The starting design was an antibody Fv set against an ArnR1-like winged helix-turn-helix domain-containing protein.

Target: MLTELDKAVLFTIYKRANKSKKAHFSIEFICKGFPTNQHGFIKRSVEKLRKIGLLYIKPHPSGRSYGLTDEGWELARKLEEKCKTKL

Starting Fv: VH: EVQLVESGAEVKKPGSSVKVSCMASGGTFSDFWYSWVRQAPGQGLEWMGGIVPILGTANYAQKFQGRVTITADASTSTVYMELSSLRSEDTAVYYCARSLDGDGRGSNYHGMAVWGQGTTVTVSS VL: QSALTQPASLSGSPGQSITISCSGSSSDVGRLDYVSWYQQHPGKAPKLIIYDVSKRPSGVSDRLSGSKSGTTASLTISGLQAEDEADYYCSSKAKSFIIVFGGGTKLTVL

In silico complex, binder last:
């Protein structure tokens, strides 16, 4: 079951990508929008989202970067649409 | 080591429904992609649909939309496929399959690495 | 008609190399993202032999290799052996959460 934190992490990546499907971010950058005491949970959430195919890894000389797969984009877009509808 | 065990062969009449089960053992269940793939006698493989249990929704090939239902039960580690309004052309072997472990070499792996033994469904008058 | 086109049959002699093609016919499948290849012997379930275009699962011979160029993916089998005689299927993502198979290729080793 995807938690509310998993959805928030996915949505954070989606918003920061700003419609760029080639955008990718380090785990440190992903964590930046969350309180420091949550960073361990964020890292586990990112790995879960990668395992189920919503994020992909792009190798980088200084470590891993994460981007949205087509599935990740579709789910995040649907989450955004639901928020707009519930206004 | 993961194994997928499907339910037994079925003989059905046209217009009825069939529900095939696929029990996963030897690993975690909810965070993998499970697919149903059928193969009519002498024909190729045909993807029917799939589910990632932790996401909770199934996706279907357009050909089967409206006739197929794929569900998962985490308490029994079982995936189900139900096909309704059966016709003679639905006679086939029905396979369940599971993706590779997500910690393989790729981040977005959708290959069907583990396969059930297949369930023969025969639709005849 | 399958959205992924494979030759219906191919043959080769022991020791030769052979290449099976898999072509996407539309913008939906022409990207060939996450191409997989499956080997199926008569009466048996399919076996995954290639994933992510070119990666081999553990236990699959290095005589089998995958590649892609443009809208065509290729499976190459070098040093053909009798046990390579089987049906071969490609598959690819068609769109989010949707997979398609090619029509299959019957490989005969003469």
């Amino acid at each position: 079951m995807l938690t509310e934190l998993d959805k928030a992490v996915l949505f954070t990546i989606y918003k920061r990508a700003n419609k760029s499907k080639k955008a990718h971010f380090s785990i440190e950058f992903i964590c930046k929008g969350f309180p420091t005491n949550q960073h361990g949970f964020i890292k586990r959430s990112v790995e879960k989202l990668r395992k189920i195919g919503l994020l992909y890894i792009k190798p980088h000389p200084s470590g891993r970067s994460y981007g949205l797969t087509d599935e990740g984009w579709e789910l995040a877009r649907k989450l955004e649409e639901k928020c707009k509808t519930k206004l | 080591e993961v194994q997928l065990v499907e339910s037994g062969a079925e003989v059905k009449k046209p217009g009825s429904s069939v529900k095939v089960s696929c029990m996963a053992s030897g690993g975690t269940f909810s965070d993998f992609w499970y697919s149903w793939v059928r193969q009519a006698p002498g024909q190729g493989l045909e993807w029917m649909g799939g589910i990632v249990p932790i996401l909770g929704t199934a996706n279907y090939a357009q050909k089967f939309q409206g006739r197929v239902t794929i569900t998962a039960d985490a308490s029994t580690s079982t995936v189900y496929m139900e096909l309704s309004s059966l016709r003679s052309e639905d006679t086939a072997v029905y396979y369940c399959a599971r993706s590779l472990d997500g910690d393989g070499r790729g981040s977005n792996y959708h290959g069907m690495a583990v396969w059930g033994q297949g369930t023969t469904v025969t639709v005849s008058s | 008609q399958s959205a992924l086109t494979q030759p219906a049959s191919l043959s080769g002699s022991p020791g030769q190399s052979i290449t099976i093609s898999c072509s996407g016919s539309s913008s939906d499948v022409g990207r060939l993202d996450y191409v997989s290849w499956y080997q199926q012997h008569p009466g048996k379930a399919p076996k995954l032999i290639i994933y992510d275009v070119s990666k081999r699962p553990s236990g699959v011979s290095d005589r089998l290799s995958g590649s892609k160029s443009g809208t065509t993916a290729s499976l190459t089998i070098s040093g053909l052996q009798a046990e390579d005689e089987a049906d071969y299927y490609c598959s690819s993502k068609a769109k989010s959460f949707i997979i398609v198979f090619g029509g299959g290729t019957k490989l005969t080793v003469l």

Numbering runs sequentially along each chain, and binder residues are marked VH or VL. All structures and outcomes here were predicted by computation, and none was measured in an experiment.

In CDR-H2, VH V52, I54 and L55 covered a hydrophobic patch formed by target M1, L2, I52 and L54. In CDR-H3, VH S107 and N108 rested on target Y56 and T69. The light chain faced an acidic helix: VL R31 formed a salt bridge with target D70, VL K93 paired with D70 and E71, and VL S96 and F97 lay against E71 and E74. This design was the first template, the best so far against which a candidate was judged.

VL S96->V left computed binding about level. The CDR-L3 serine had touched target E71 and hydrogen-bonded to E74. Valine gave up the bond but packed against D70, E71 and E74, perhaps an even trade. The template kept serine.

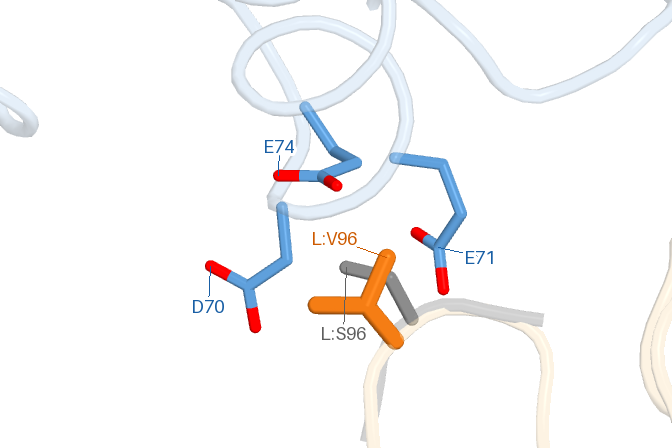
VL S96->V beside target D70, E71 and E74, with the old side chain gray, the new one orange and target residues blue. Only one of the repeated predictions is pictured each time, with dashes for its possible hydrogen bonds; a bond that most other predictions lack is treated as absent in the text.

With VH S107->T, computed binding went down. Serine had sat against target Y56, whereas the threonine variant could not be placed reliably. The extra methyl may have crowded this spot, and the change was dropped.

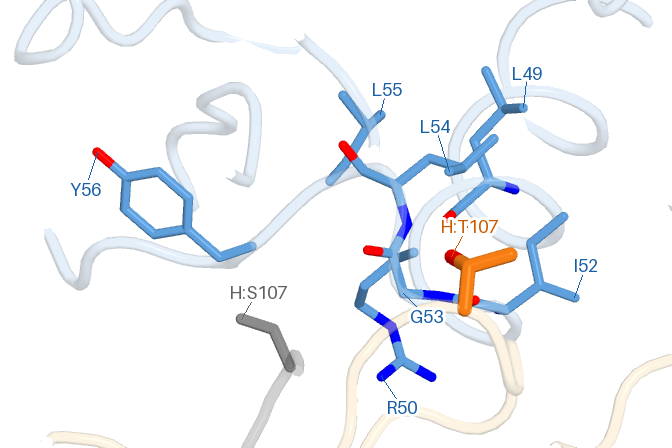
VH S107->T laid onto the earlier pose, near target L54, L55 and Y56.

VL F97->I brought a predicted loss and was discarded. Phenylalanine had lain against target E71 and E74, with its backbone hydrogen-bonded to E71. Isoleucine yielded no dependable pose, suggesting that a flat ring suited this helix surface better than a branched chain.

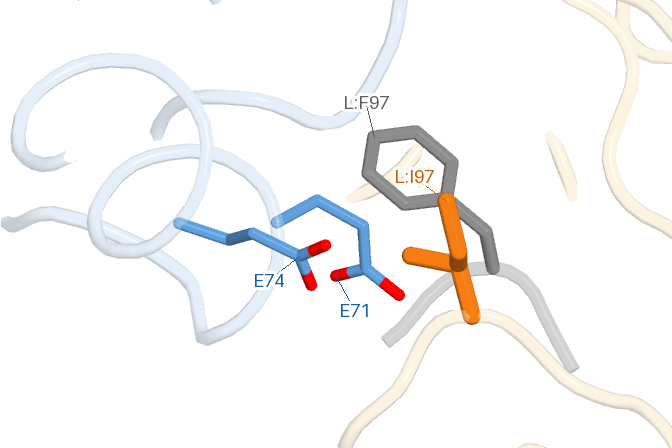
VL F97->I laid onto the earlier pose, with target E71 and E74.

VH D103->N made no real difference to computed binding. Both residues only grazed target R50, so the charge at this CDR-H3 position seemed to matter little. Aspartate stayed.

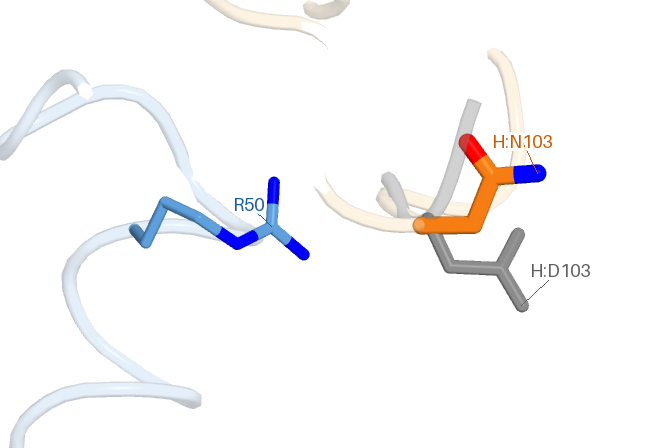
VH D103->N next to target R50.

The next candidate combined VH S107->D, VL K95->V and VL F97->A, for a predicted loss. VL K95 had only brushed target E71, while VH S107 had met Y56 and VL F97 had covered E71 and E74. The new pose was uncertain and no single change could be blamed, although two of these positions had already resisted substitution. The template stood.

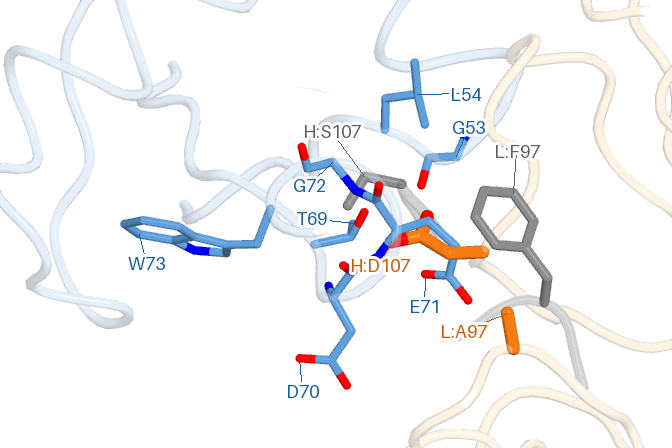
VH S107->D and VL F97->A laid onto the earlier pose, with target G53, L54 and T69 to W73.

VH R105->S, VH Y109->K and VL S96->P together sent computed binding sharply up. Neither of the old CDR-H3 residues had held a steady contact. Now VH S105 skimmed the target strand from L55 to I57, and VH K109 packed on I52 and hydrogen-bonded to the backbone of K51. VL P96 lost the serine's bond to E74 and lay against D70, E71 and E74.

Elsewhere, VH H110 gained a hydrogen bond to target E71 and VL K93 packed against D70, while VH V52 and L55 lost their contact with I52. Proline may have stiffened CDR-L3, since valine had made the same contacts without benefit, but the gain could only be credited to the set. This became the template.

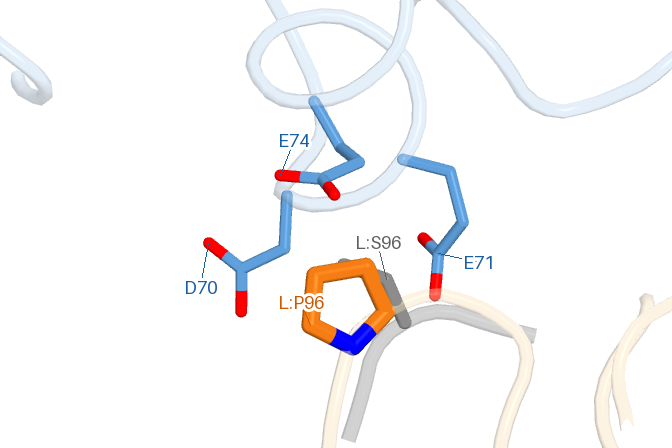
VL S96->P against target D70, E71 and E74.

A predicted gain came with VH I54->Y. Isoleucine had packed on target M1, K48 and I52 and shared a backbone hydrogen bond with L2. Tyrosine kept these, added packing on L2 and a backbone bond with M1, and hydrogen-bonded to D6. In CDR-H1, VH D31 also settled against K48 and I52, forming a salt bridge with the lysine. A ring tipped with a hydroxyl seemed well matched to a hydrophobic patch with an acid at its edge. The change was carried forward.

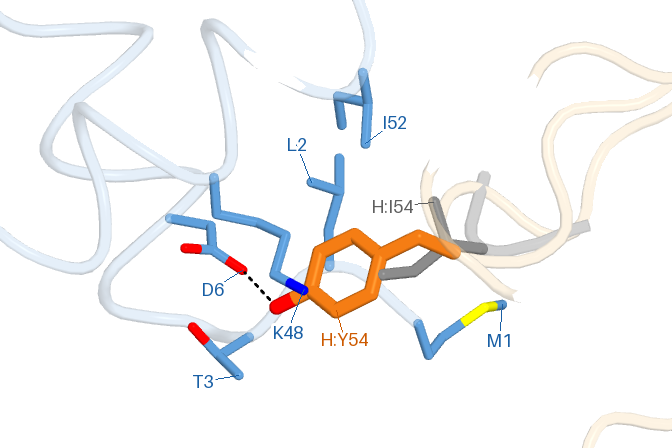
VH I54->Y among target M1, L2, T3, D6, K48 and I52.

Under VH D31->S, VL R31->D and VL K93->G, computed binding went down steeply. VL R31 was already without a steady partner, but the other changes removed the salt bridges from VH D31 to target K48 and from VL K93 to D70 and E71. None of the new residues held a contact. The pose shifted, taking VH K109 off K51 and I52 and VH L55 off L54. Losing charge pairs on both sides of the site was a plausible cause, and the candidate was set aside.

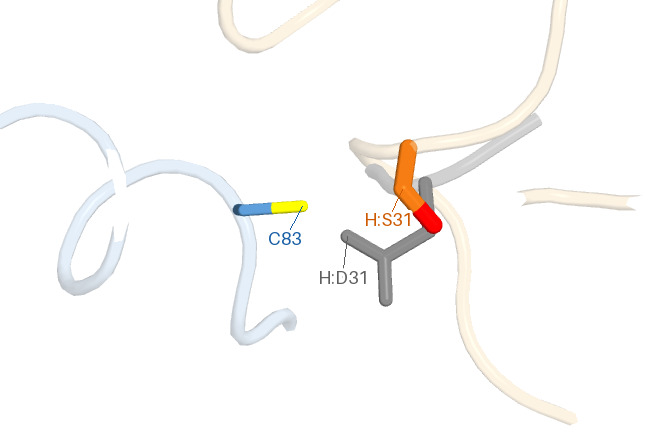
VH D31->S with the old binder laid onto the new pose, and target C83 drawn.

VH D31->F, W33->K and V52->M produced a large predicted loss. Phenylalanine still touched target I52 but could not pair with K48. The CDR-H1 tryptophan had hydrogen-bonded to the backbone of I52 and packed on E71, and lysine did neither. Methionine met I52 as valine had. New contacts from VH Y54 to K48 and VL F97 to E74 apparently could not compensate, so the template was retained.

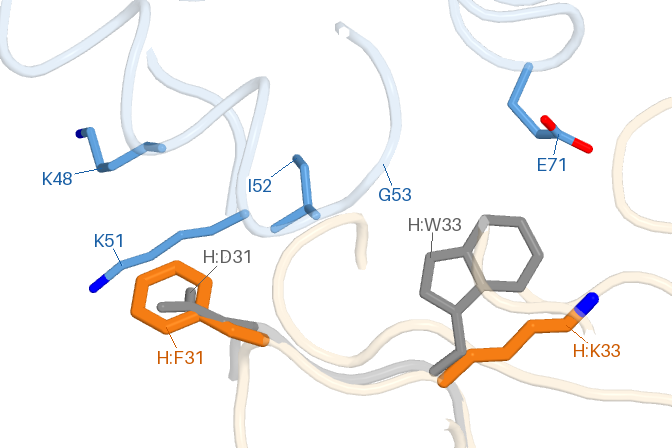
VH D31->F and W33->K near target K48, K51, I52, G53 and E71.

Combining VH V52->D, VH Y54->L and VL R31->K also lowered computed binding greatly, and left the docking unresolved. Aspartate put a charge where valine had touched target I52, and leucine lacked the hydroxyl to bond with D6. Either could have hurt, while VL R31 had no lasting contact to lose. None was kept.

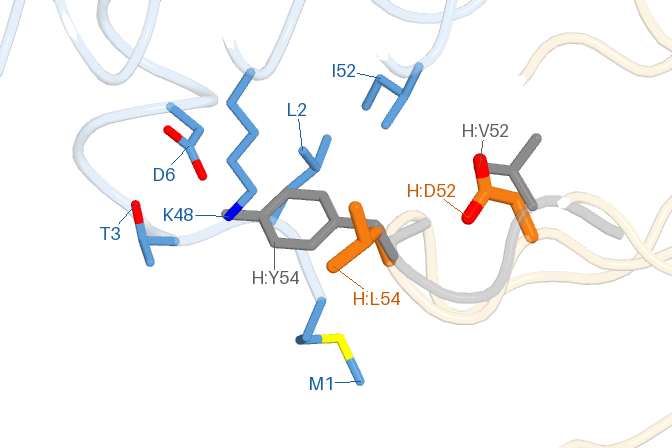
VH Y54->L and V52->D, with target M1, L2, T3, D6, K48 and I52.

After VH G102->A, computed binding went up. Glycine had scarcely reached target R50, whereas alanine packed against K51. The methyl probably filled a small gap and may have steadied CDR-H3. The gain came despite lost packing of VH D31 on K48 and VH V52 on I52, and an altered bond between VH Y54 and M1. Alanine entered the template.

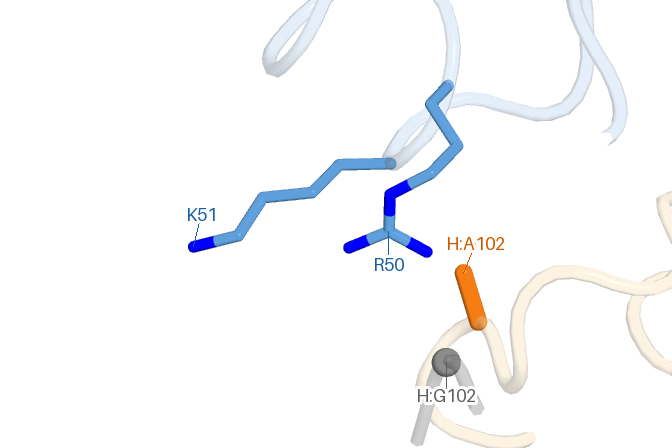
VH G102->A beside target R50 and K51.

Reversing an earlier change, VH Y54->I gave a predicted loss. Isoleucine retained packing on target M1, K48 and I52 and the backbone bond with L2, but lost the hydrogen bonds to D6 and M1. The salt bridge from VH D31 to K48 also vanished, and VL D33 came close to the like-charged D70. This supported the value of tyrosine, which stayed.

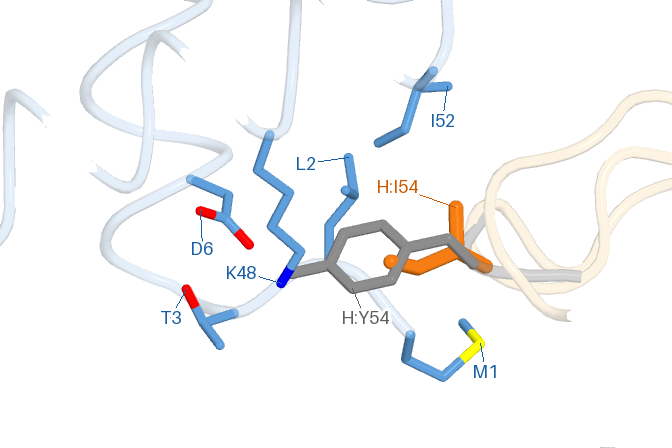
VH Y54->I among target M1, L2, T3, D6, K48 and I52.

For VH Y54->H, VL Y34->F and VL F97->L, the predicted loss was large. VL Y34 had been only marginally in touch with target D70, but VH Y54 had spanned the patch around M1 and D6, and VL F97 had rested on E71. No trustworthy pose emerged. Histidine's shorter reach and leucine's lack of a ring were possible causes, and the candidate was rejected.

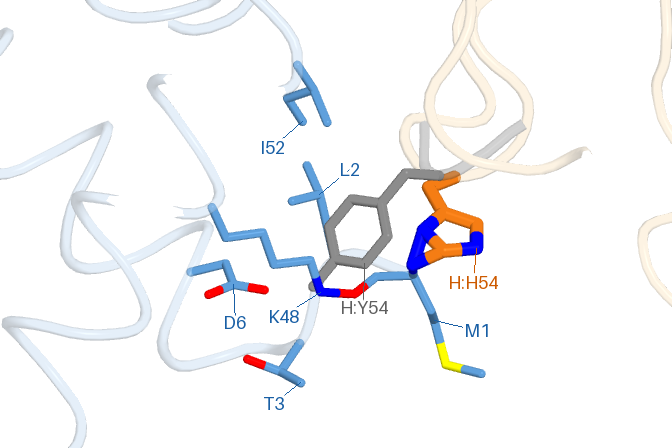
VH Y54->H with target M1, L2, T3, D6, K48 and I52.

Computed binding fell far with VH V52->I, VH Y54->W and VL F97->G, again without a settled pose. VH V52 had been making little contact with target I52. Tryptophan offered bulk without the hydroxyl that had suited D6, and glycine removed the ring from E71. These effects could not be separated, and the template held.

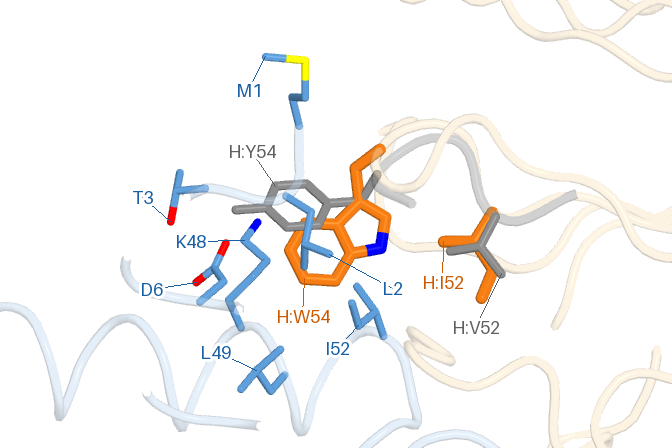
VH Y54->W and V52->I laid onto the earlier pose, near target M1, L2, D6, K48 and I52.

VH K109->V moved computed binding neither clearly up nor down. Valine gave up the bond to the backbone of target K51 and the packing on I52, and touched G53 instead. Meanwhile, VH D31 and V52 regained packing on K48 and I52, respectively. Lysine therefore seemed dispensable here, though it remained in the template.

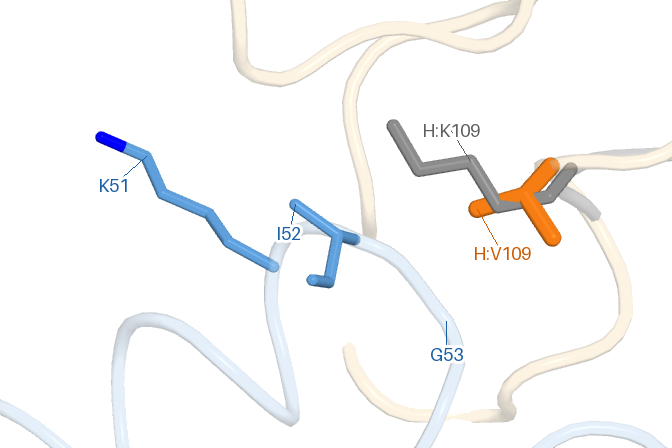
VH K109->V beside target K51, I52 and G53.

The best design carried VH I54->Y, G102->A, R105->S and Y109->K, plus VL S96->P. It showed a large predicted gain over the start, with a confidently modelled interface.

Final Fv: VH: EVQLVESGAEVKKPGSSVKVSCMASGGTFSDFWYSWVRQAPGQGLEWMGGIVPYLGTANYAQKFQGRVTITADASTSTVYMELSSLRSEDTAVYYCARSLDADGSGSNKHGMAVWGQGTTVTVSS VL: QSALTQPASLSGSPGQSITISCSGSSSDVGRLDYVSWYQQHPGKAPKLIIYDVSKRPSGVSDRLSGSKSGTTASLTISGLQAEDEADYYCSSKAKPFIIVFGGGTKLTVL

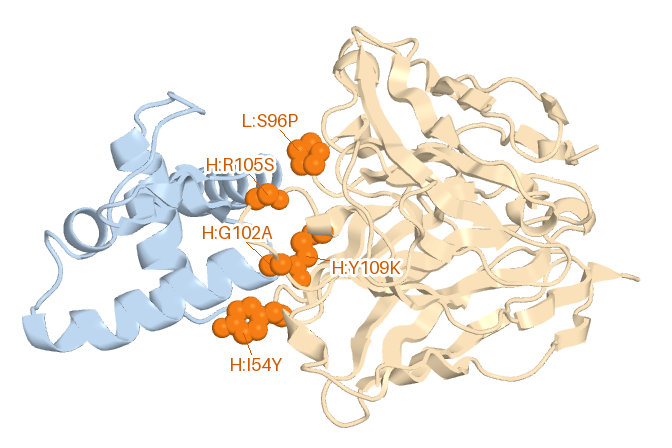
The final complex, with the target pale blue, the binder pale orange and side chains that differ from the start as orange spheres.

The predictions favored a binder that covered the target's hydrophobic patch and matched the charges on either side. Tyrosine at VH 54 had the clearest support, packing around M1, L2 and I52 while bonding to D6, with hydrophobic VH L55 alongside. An acid at VH 31 paired with K48, tryptophan at VH 33 linked I52 and E71, and alanine at VH 102 added a small contact with K51. VH G104 shared a backbone bond with the strand at I57. On the acidic helix, the favored arrangement was a positive charge at VL 93, a hydrogen-bonding histidine at VH 110, proline at VL 96 and phenylalanine at VL 97.

VH 103 and 109 each tolerated a replacement. The predictions argued against replacing VH Y54 or VL F97, enlarging VH S107 and, on the weaker evidence of combined changes, removing VH W33 or the salt bridges from VH D31 and VL K93.